# Replacements in a nanobody against a Bacteroidota HTH domain-containing protein

A methionine on one of the target's helices stood out at this site, because two different loops of the starting nanobody (VHH) met on it. The target was an HTH domain-containing protein from Bacteroidota, and the sequence used may be one domain of it.

Target sequence: MTFLEQLHLWQRMSGLIKRKATGPPEEFAKRLGLKRTALFRHLETLRSMGADIRYCRERQSYFFETDFEFRI

Starting nanobody: QVQLVESGGGLVQPGGSLRLSCAASGFTFSTYNMGWFRQDPGKEREFVAALFAARGATAYADSVKGRFTISRDNAKNTLYLQMNNPKPEDTAVYYCARTPSPNTVTFDPDDDYWGQGTQVTVSS

Predicted structure:
């Protein structure tokens, strides 16, 4: 995966997380065309950039606990 | 007021090395994400490297990965770009940039807080 492809993936992930529209982990991974392990790796990459990403079981979505903006 | 002043540019031979510096003032340096961009005349600025304040993680454009290293010295409010093994295609004006807020990550050259740039020329 090229760096440009990674940027687009992170932008798409960030957008879904911001809208609280990811679904549970398996659905989120499937939507992105990723295996679960790859999804978790990319979530950790976003966290390393300062994103506070948590999961809400009731909404069945990841969300940002504090505001986070990813621009490309 | 936010100020970013790049320095350390100049002429370098291929295979040599050069270190760029960005002296920062007017904000809490350690809390902001920062990066380096570069621009050829008549082209858009392109991302080179980023340093993320939260955990000190870094990211690099594919064209510089393994050759350039971004770092910072919080005591000196200074961001660095170590350029090892530069190539003629690395010739550009290099800009230091700060994100609009601590919670923003950017790879887009439209950030509001830029230095004036420093020219790097790699001889062919």
């Amino acid at each position: 995966m090229t760096f440009l492809e990674q940027l687009h993936l992170w932008q798409r992930m960030s957008g879904l997380i911001k809208r609280k529209a990811t679904g549970p982990p398996e659905e989120f991974a499937k939507r992105l065309g990723l295996k679960r392990t790859a999804l978790f790796r990319h979530l950790e990459t976003l966290r390393s950039m300062g994103a506070d990403i948590r999961y809400c079981r009731e909404r069945q979505s990841y969300f940002f606990e504090t505001d986070f903006e990813f621009r490309i | 007021q936010v100020q970013l002043v790049e320095s350390g540019g100049g002429l370098v031979q291929p295979g040599g090395s050069l270190r760029l510096s960005c002296a920062a003032s007017g904000f809490t340096f350690s809390t902001y994400n920062m990066g380096w961009f570069r621009q050829d005349p008549g082209k858009e600025r392109e991302f080179v490297a980023a340093l993320f304040a939260a955990r000190g993680a870094t990211a690099y454009a594919d064209s510089v990965k393994g050759r350039f290293t971004i770092s910072r010295d919080n005591a000196k409010n200074t961001l660095y770009l170590q350029m090892n093994n530069p190539k003629p295609e690395d010739t550009a004006v290099y800009y230091c940039a700060r994100t609009p807020s601590p919670n923003t990550v950017t790879f887009d050259p439209d950030d509001d807080y830029w230095g004036q740039g420093t020219q790097v020329t790699v001889s062919s």

Every structure and every effect on binding described here was computed, and none was measured. Numbering runs sequentially along each chain and follows no antibody scheme.

The methionine, target M49, lay against binder F52 from CDR2 and binder V105 from CDR3. CDR3 also ran alongside a target strand, where binder N103, V105 and F107 made backbone hydrogen bonds to target E69 and R71. Near the target's N terminus, F3 was met by binder F107 and by the framework residues F47 and D62. This nanobody was the first working design, and each variant was made from, and compared with, the working design of the moment.

## Variant 1: R55G

Binder R55, in CDR2, formed a salt bridge with target E44 and rested against R47 and S48. The model said R55G greatly weakened the interface with the target.

The variant could not be placed reliably, so there were no new contacts to read. Glycine removed the charged side chain and probably loosened the loop, and either could have mattered. R55 stayed.

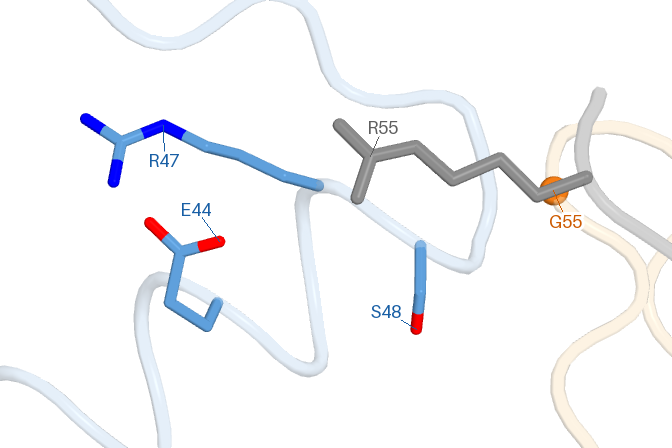
R55G beside target E44, R47 and S48, with the old side chain in gray, the new residue in orange and the target's residues in blue. These views use one predicted model apiece and draw its polar contacts as dashes; the text counts only contacts that most of the models share.

## Variant 2: A53R

Binder A53, also in CDR2, had no consistent contact with the target. The annotation for the binder was that A53R made it bind better in the prediction.

R53 lay against target M49 and G50. Around it, binder N33 in CDR1 gained contact with M49 and a hydrogen bond to its backbone, and binder F52 reached target S48, while R55 let go of R47 and S48. The long side chain seemed to settle the loops around the helix end. This became the working design.

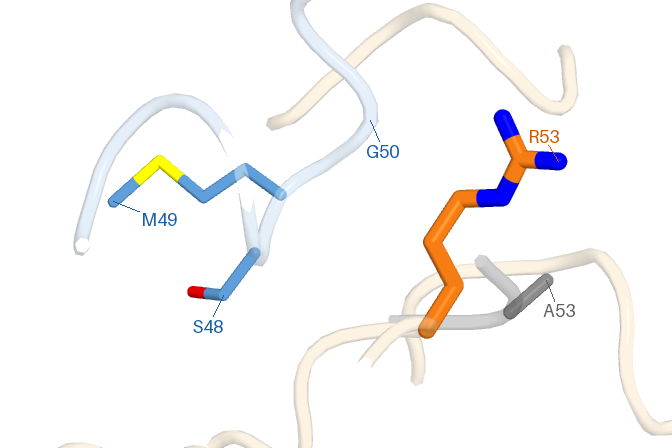
A53R with target S48, M49 and G50.

## Variant 3: F52Y

The ring of binder F52 now sat against target S48 and M49. F52Y was tried, and binding dropped steeply, per the model.

No dependable arrangement of the complex emerged. Tyrosine adds only a hydroxyl, which suggested that this spot had little room for it, or no partner for a buried polar group. F52 was retained.

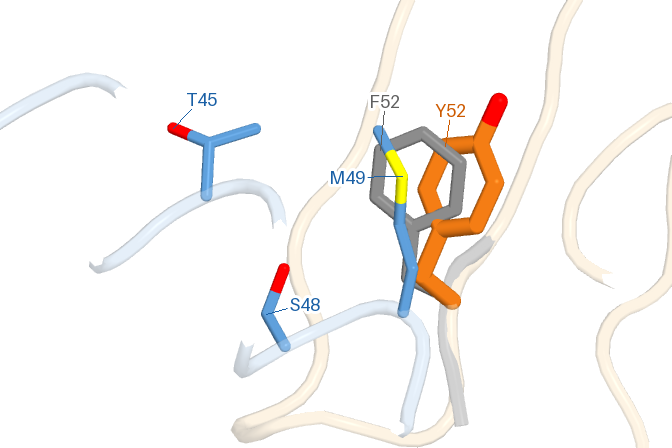
F52Y laid onto the earlier design's pose, with target T45, S48 and M49.

## Variant 4: P100I

Binder P100, in CDR3, only grazed target R71. The expected effect of P100I on affinity was detrimental.

I100 made no lasting contact. Binder N103 picked up target F68, and binder R53 lost G50. Since the proline touched so little, its value may have lain in restricting the backbone of CDR3. The replacement was dropped.

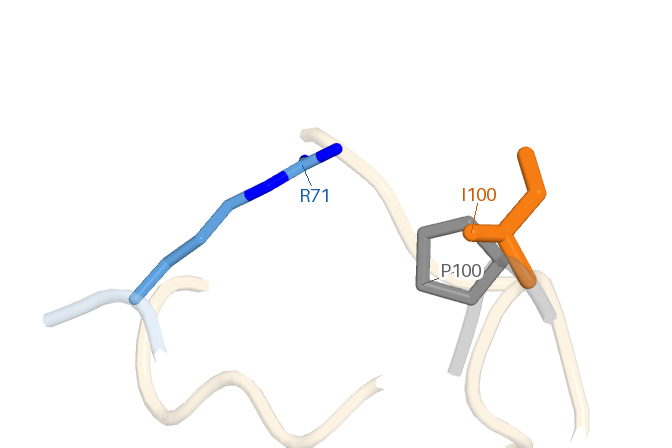
P100I with target R71.

## Variant 5: T106S

Binder T106 leaned on target R71, within the stretch of CDR3 that paired with the target strand. The model said T106S strengthened the interface.

S106 only brushed R71, while binder T104 gained contact with target E69. Serine keeps the hydroxyl but lacks threonine's methyl group, so the smaller residue may have let the paired strands sit more comfortably. The working design now carried A53R+T106S.

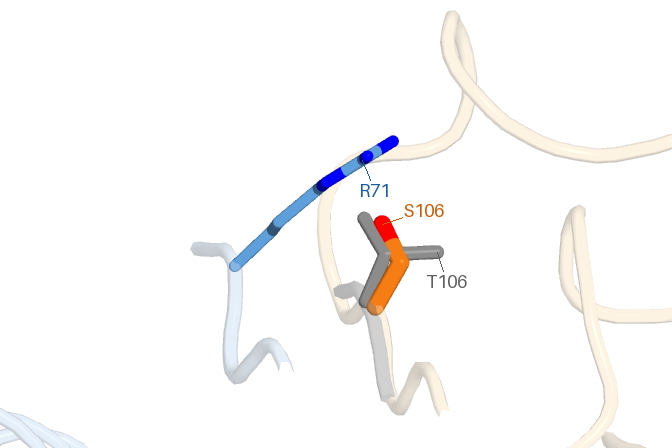
T106S with target R71.

## Variant 6: R53A+D111Y

In the working design, binder R53 touched target M49 and G50 and shared a backbone hydrogen bond with S48. Binder D111, in CDR3, formed a salt bridge with target R71. With R53A+D111Y, the nanobody was predicted to bind the target far worse.

Neither new residue held on to the target. Binder N33 lost its hold on M49 and F52 lost S48, although A57 gained S48 and S106 leaned more fully on R71. Undoing variant 2 probably contributed, and breaking the salt bridge may have too, but their shares could not be separated. Neither replacement was kept.

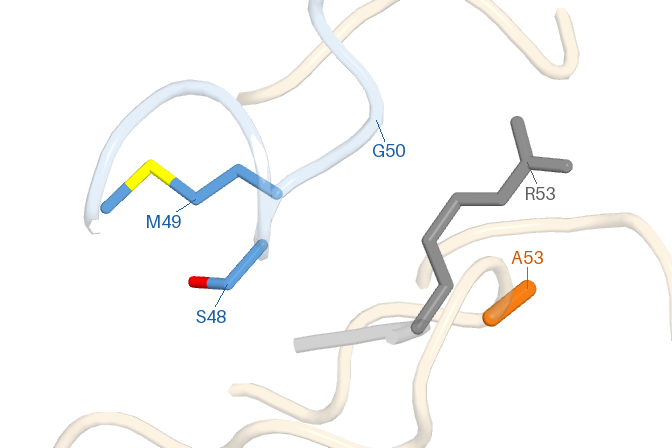
R53A with target S48, M49 and G50.

## Variant 7: F52Y+F107L

Binder F52 covered target S48 and M49. Binder F107 nestled among the hydrophobic target residues F3, L7 and F70, with its backbone bonded to that of R71. When F52Y+F107L was tried, modelled binding fell sharply.

The model found no trustworthy placement for the nanobody. F52Y alone had already done the same, so the pair did not show whether leucine could serve at position 107. The working design was unchanged.

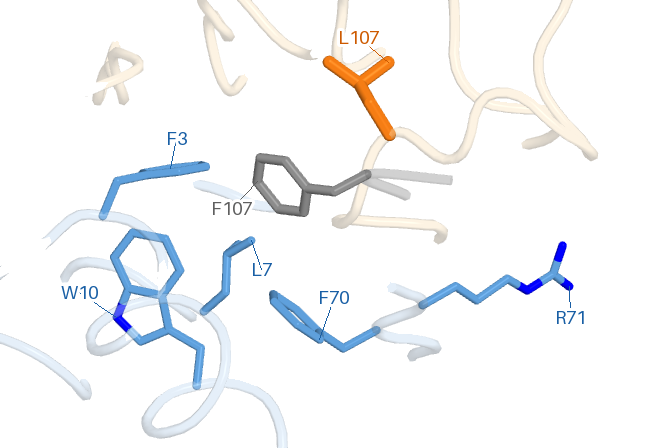
F107L laid onto the earlier design's pose, with target F3, L7, W10, F70 and R71.

## Variant 8: P100Y

Binder P100 still made only glancing contact with target R71. The computed effect of P100Y on affinity was unfavorable.

Despite its size, Y100 found no stable partner. Binder R53 gained a hydrogen bond to the backbone of target G50, but lost its backbone bond to S48 and its contact with M49. An aliphatic and an aromatic residue had now both fallen short, which fitted a loop-shaping role for proline. P100 stayed.

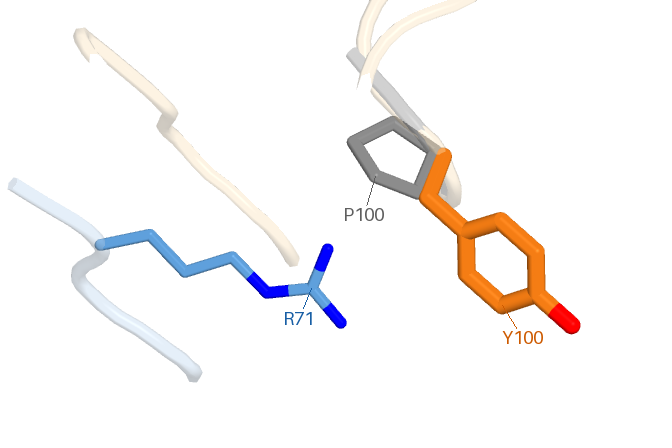
P100Y with target R71.

## Variant 9: R53E

Binder R53 lay across the helix end at target S48, M49 and G50. According to the model, R53E severely weakened the interface.

E53 made no persistent contact. As in variant 6, binder N33 parted from target M49 and binder F52 from S48, while here binder A59 gained target F3. Glutamate is shorter than arginine, and its negative charge is generally a poor match for the carbonyl oxygens at a helix's C-terminal end, which may explain the result. R53 was kept.

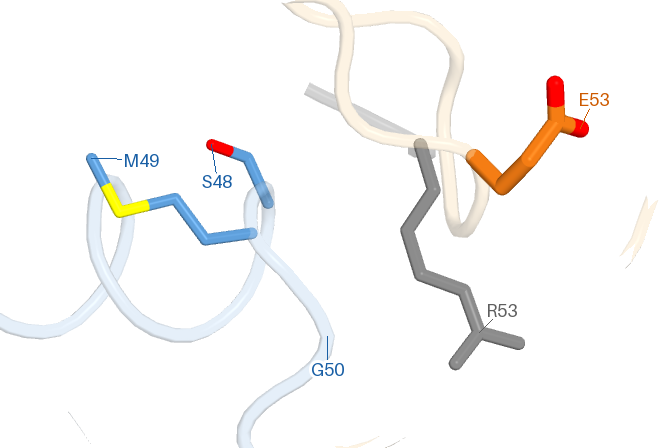
R53E with target S48, M49 and G50.

## Variant 10: T104N+V105W

In CDR3, binder T104 touched target E69 and R71. Binder V105 fitted against M49, F68 and F70 and made backbone hydrogen bonds to E69 and R71. The annotation for T104N+V105W was much poorer predicted binding.

N104 hydrogen-bonded to E69, and W105 kept the backbone pairing, M49 and F70, but not F68. Farther off, binder D62 no longer rested against target T2 and F3. The bulky tryptophan may have tilted the nanobody, though neither replacement was tested alone. Both were set aside.

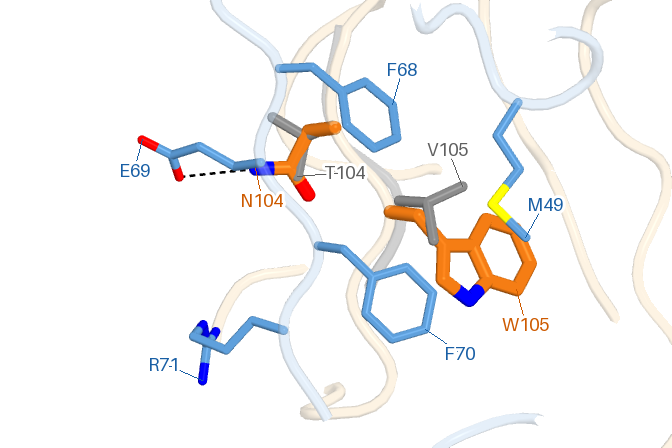
T104N+V105W with target M49, F68, E69, F70 and R71.

## Variant 11: A57Y+D112L

Binder A57, in CDR2, just reached target S48, and binder D112, in CDR3, had no regular target contact. A57Y+D112L was tried, and binding rose, per the model.

Y57 lay along the target helix at T45 and S48, whereas L112 stayed out of contact. Binder S106 settled against target R71 as T104 left it. The ring's wider coverage of the helix was a plausible reason, but an indirect effect of L112 on CDR3 could not be excluded. Both joined A53R+T106S in the working design.

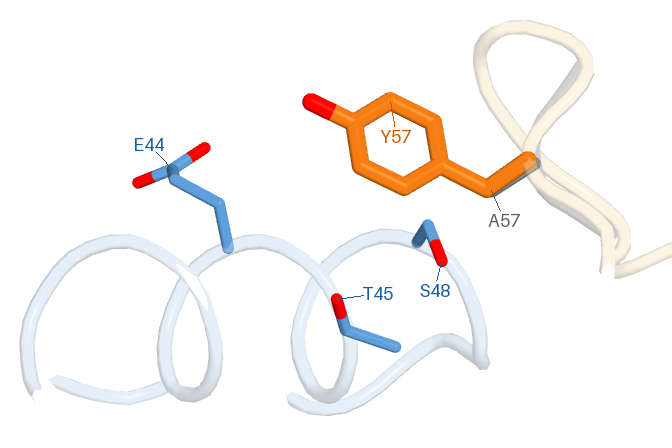
A57Y with target E44, T45 and S48.

## Variant 12: F52H

Binder F52 remained against target S48 and M49 in the new working design. The predicted effect of F52H on affinity was strongly detrimental.

The complex could not be modelled with confidence. Histidine keeps a flat ring but is smaller and more polar, so a ring alone was apparently not enough beside the methionine. The replacement was discarded.

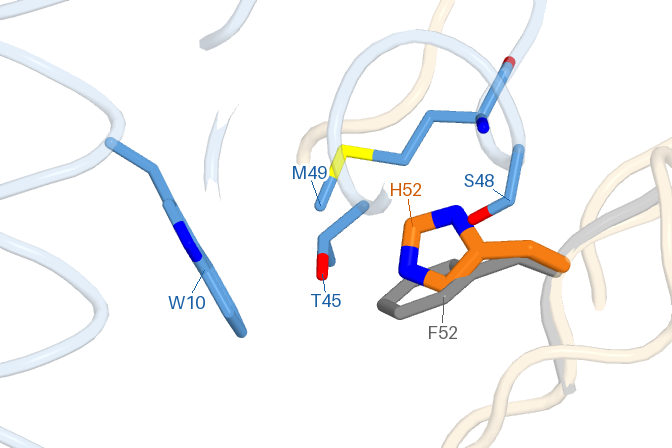
F52H laid onto the earlier design's pose, with target W10, T45, S48 and M49.

## Variant 13: F52E

F52E put a carboxylate where the binder's phenyl ring had met target S48 and M49. The model said this left the interface far weaker.

Again there was no reliable placement. Burying a charge against methionine would mean stripping away water with little in return, a likely reason here. F52 stayed.

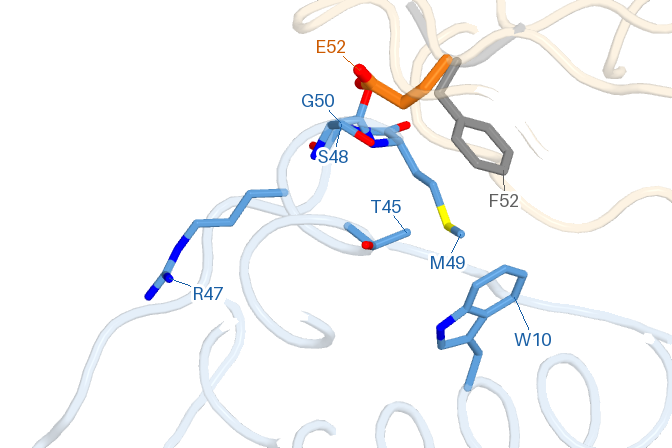
F52E laid onto the earlier design's pose, with target W10, T45, R47, S48, M49 and G50.

## Variant 14: A54P

Binder A54, in CDR2, touched target S48 and shared a backbone hydrogen bond with it. A54P made the nanobody bind the target worse in the prediction.

P54 merely skimmed S48 and G50. Binder N33 lost M49 and F52 lost S48, while new contacts appeared from binder Y57 to target M49, T104 to R71, and D108 to I72. Proline has no amide hydrogen and constrains the backbone, which probably cost the hydrogen bond and shifted CDR2. A54 was retained.

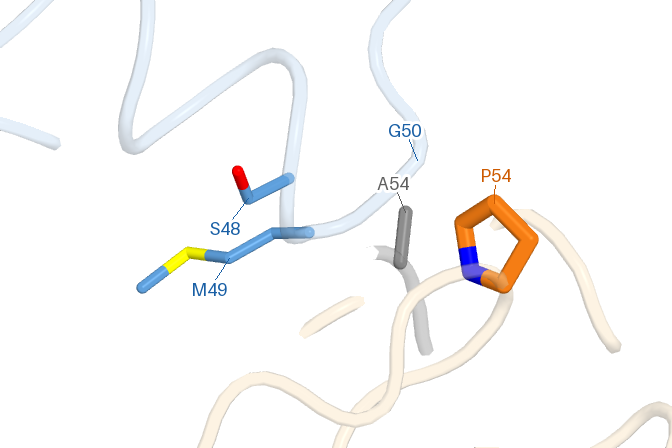
A54P with target S48, M49 and G50.

## Variant 15: F52P

Proline took the place of binder F52, the neighbor of target S48 and M49. With F52P tried, computed binding dropped a long way.

P52 still touched both residues. Binder Y57 left S48 for target W10 and a hydrogen bond to Q6, and binder A59 replaced D62 against target F3. The contacts at position 52 did not explain the loss, but the shifts elsewhere suggested that the small, rigid residue reseated the nanobody. It was not carried forward.

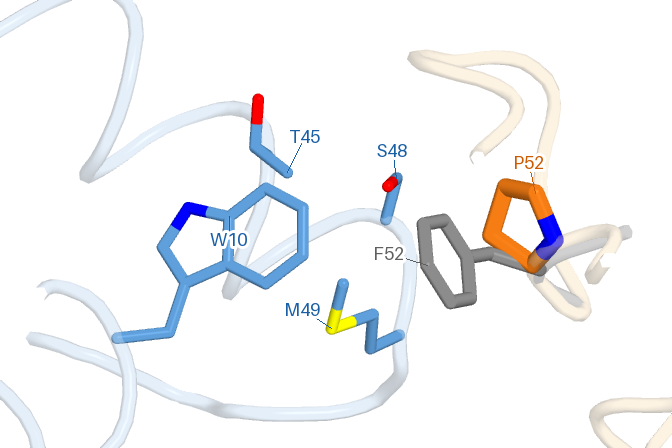
F52P with target W10, T45, S48 and M49.

## Variant 16: T104V

Binder T104 rested against target E69. From T104V, no appreciable effect on affinity was expected.

V104 touched both E69 and R71. Valine has nearly the shape of threonine, so the hydroxyl appeared to be dispensable. The working design kept T104.

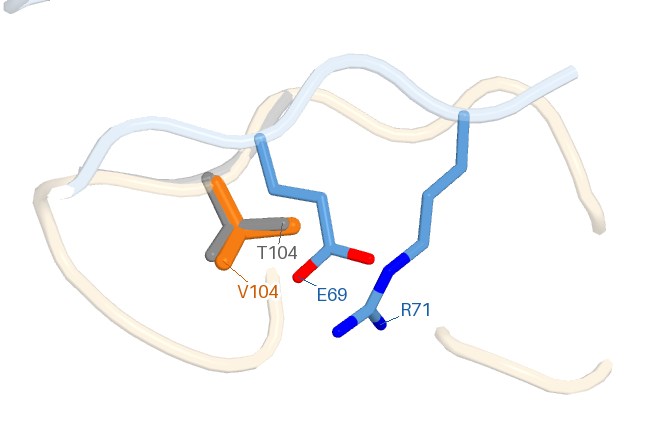
T104V with target E69 and R71.

## The final design: A53R+A57Y+T106S+D112L

The best design overall was variant 11. It was predicted to bind far better than the starting nanobody, and its interface was modelled with confidence.

Final nanobody: QVQLVESGGGLVQPGGSLRLSCAASGFTFSTYNMGWFRQDPGKEREFVAALFRARGYTAYADSVKGRFTISRDNAKNTLYLQMNNPKPEDTAVYYCARTPSPNTVSFDPDDLYWGQGTQVTVSS

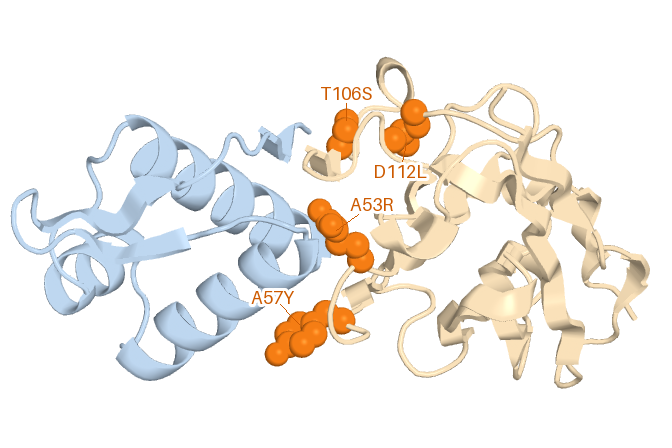
The whole final complex, with the target in pale blue, the binder in pale orange and the side chains that differ from the start as orange spheres.

## What this target wanted from a binder

At the helix end formed by target S48, M49 and G50, the predictions favored phenylalanine at binder position 52, arginine at 53 and an alanine at 54 whose backbone could hydrogen-bond, supported by N33. Tyrosine at 57, lying over target T45 and S48, was favored together with leucine at 112. Arginine was much preferred to glycine at 55 in the starting design, although its salt bridge was absent from the final interface.

Along the target strand from E69 to R71, the favored designs paired their backbone through binder N103, V105 and F107. They placed a compact hydrophobic side chain at 105 against target M49 and F70, and an aromatic one at 107 against F3, L7 and F70. Binder F47 and D62 also met F3, and D111 supplied a negative charge opposite R71, though none of these positions was varied alone. Serine was preferred to threonine at 106, proline did best at 100, and 104 accepted threonine or valine.

The predictions went against tyrosine, histidine, glutamate or proline at 52, alanine or glutamate at 53, proline at 54, and isoleucine or tyrosine at 100. They also disfavored T104N+V105W, even though the backbone bonds at position 105 survived.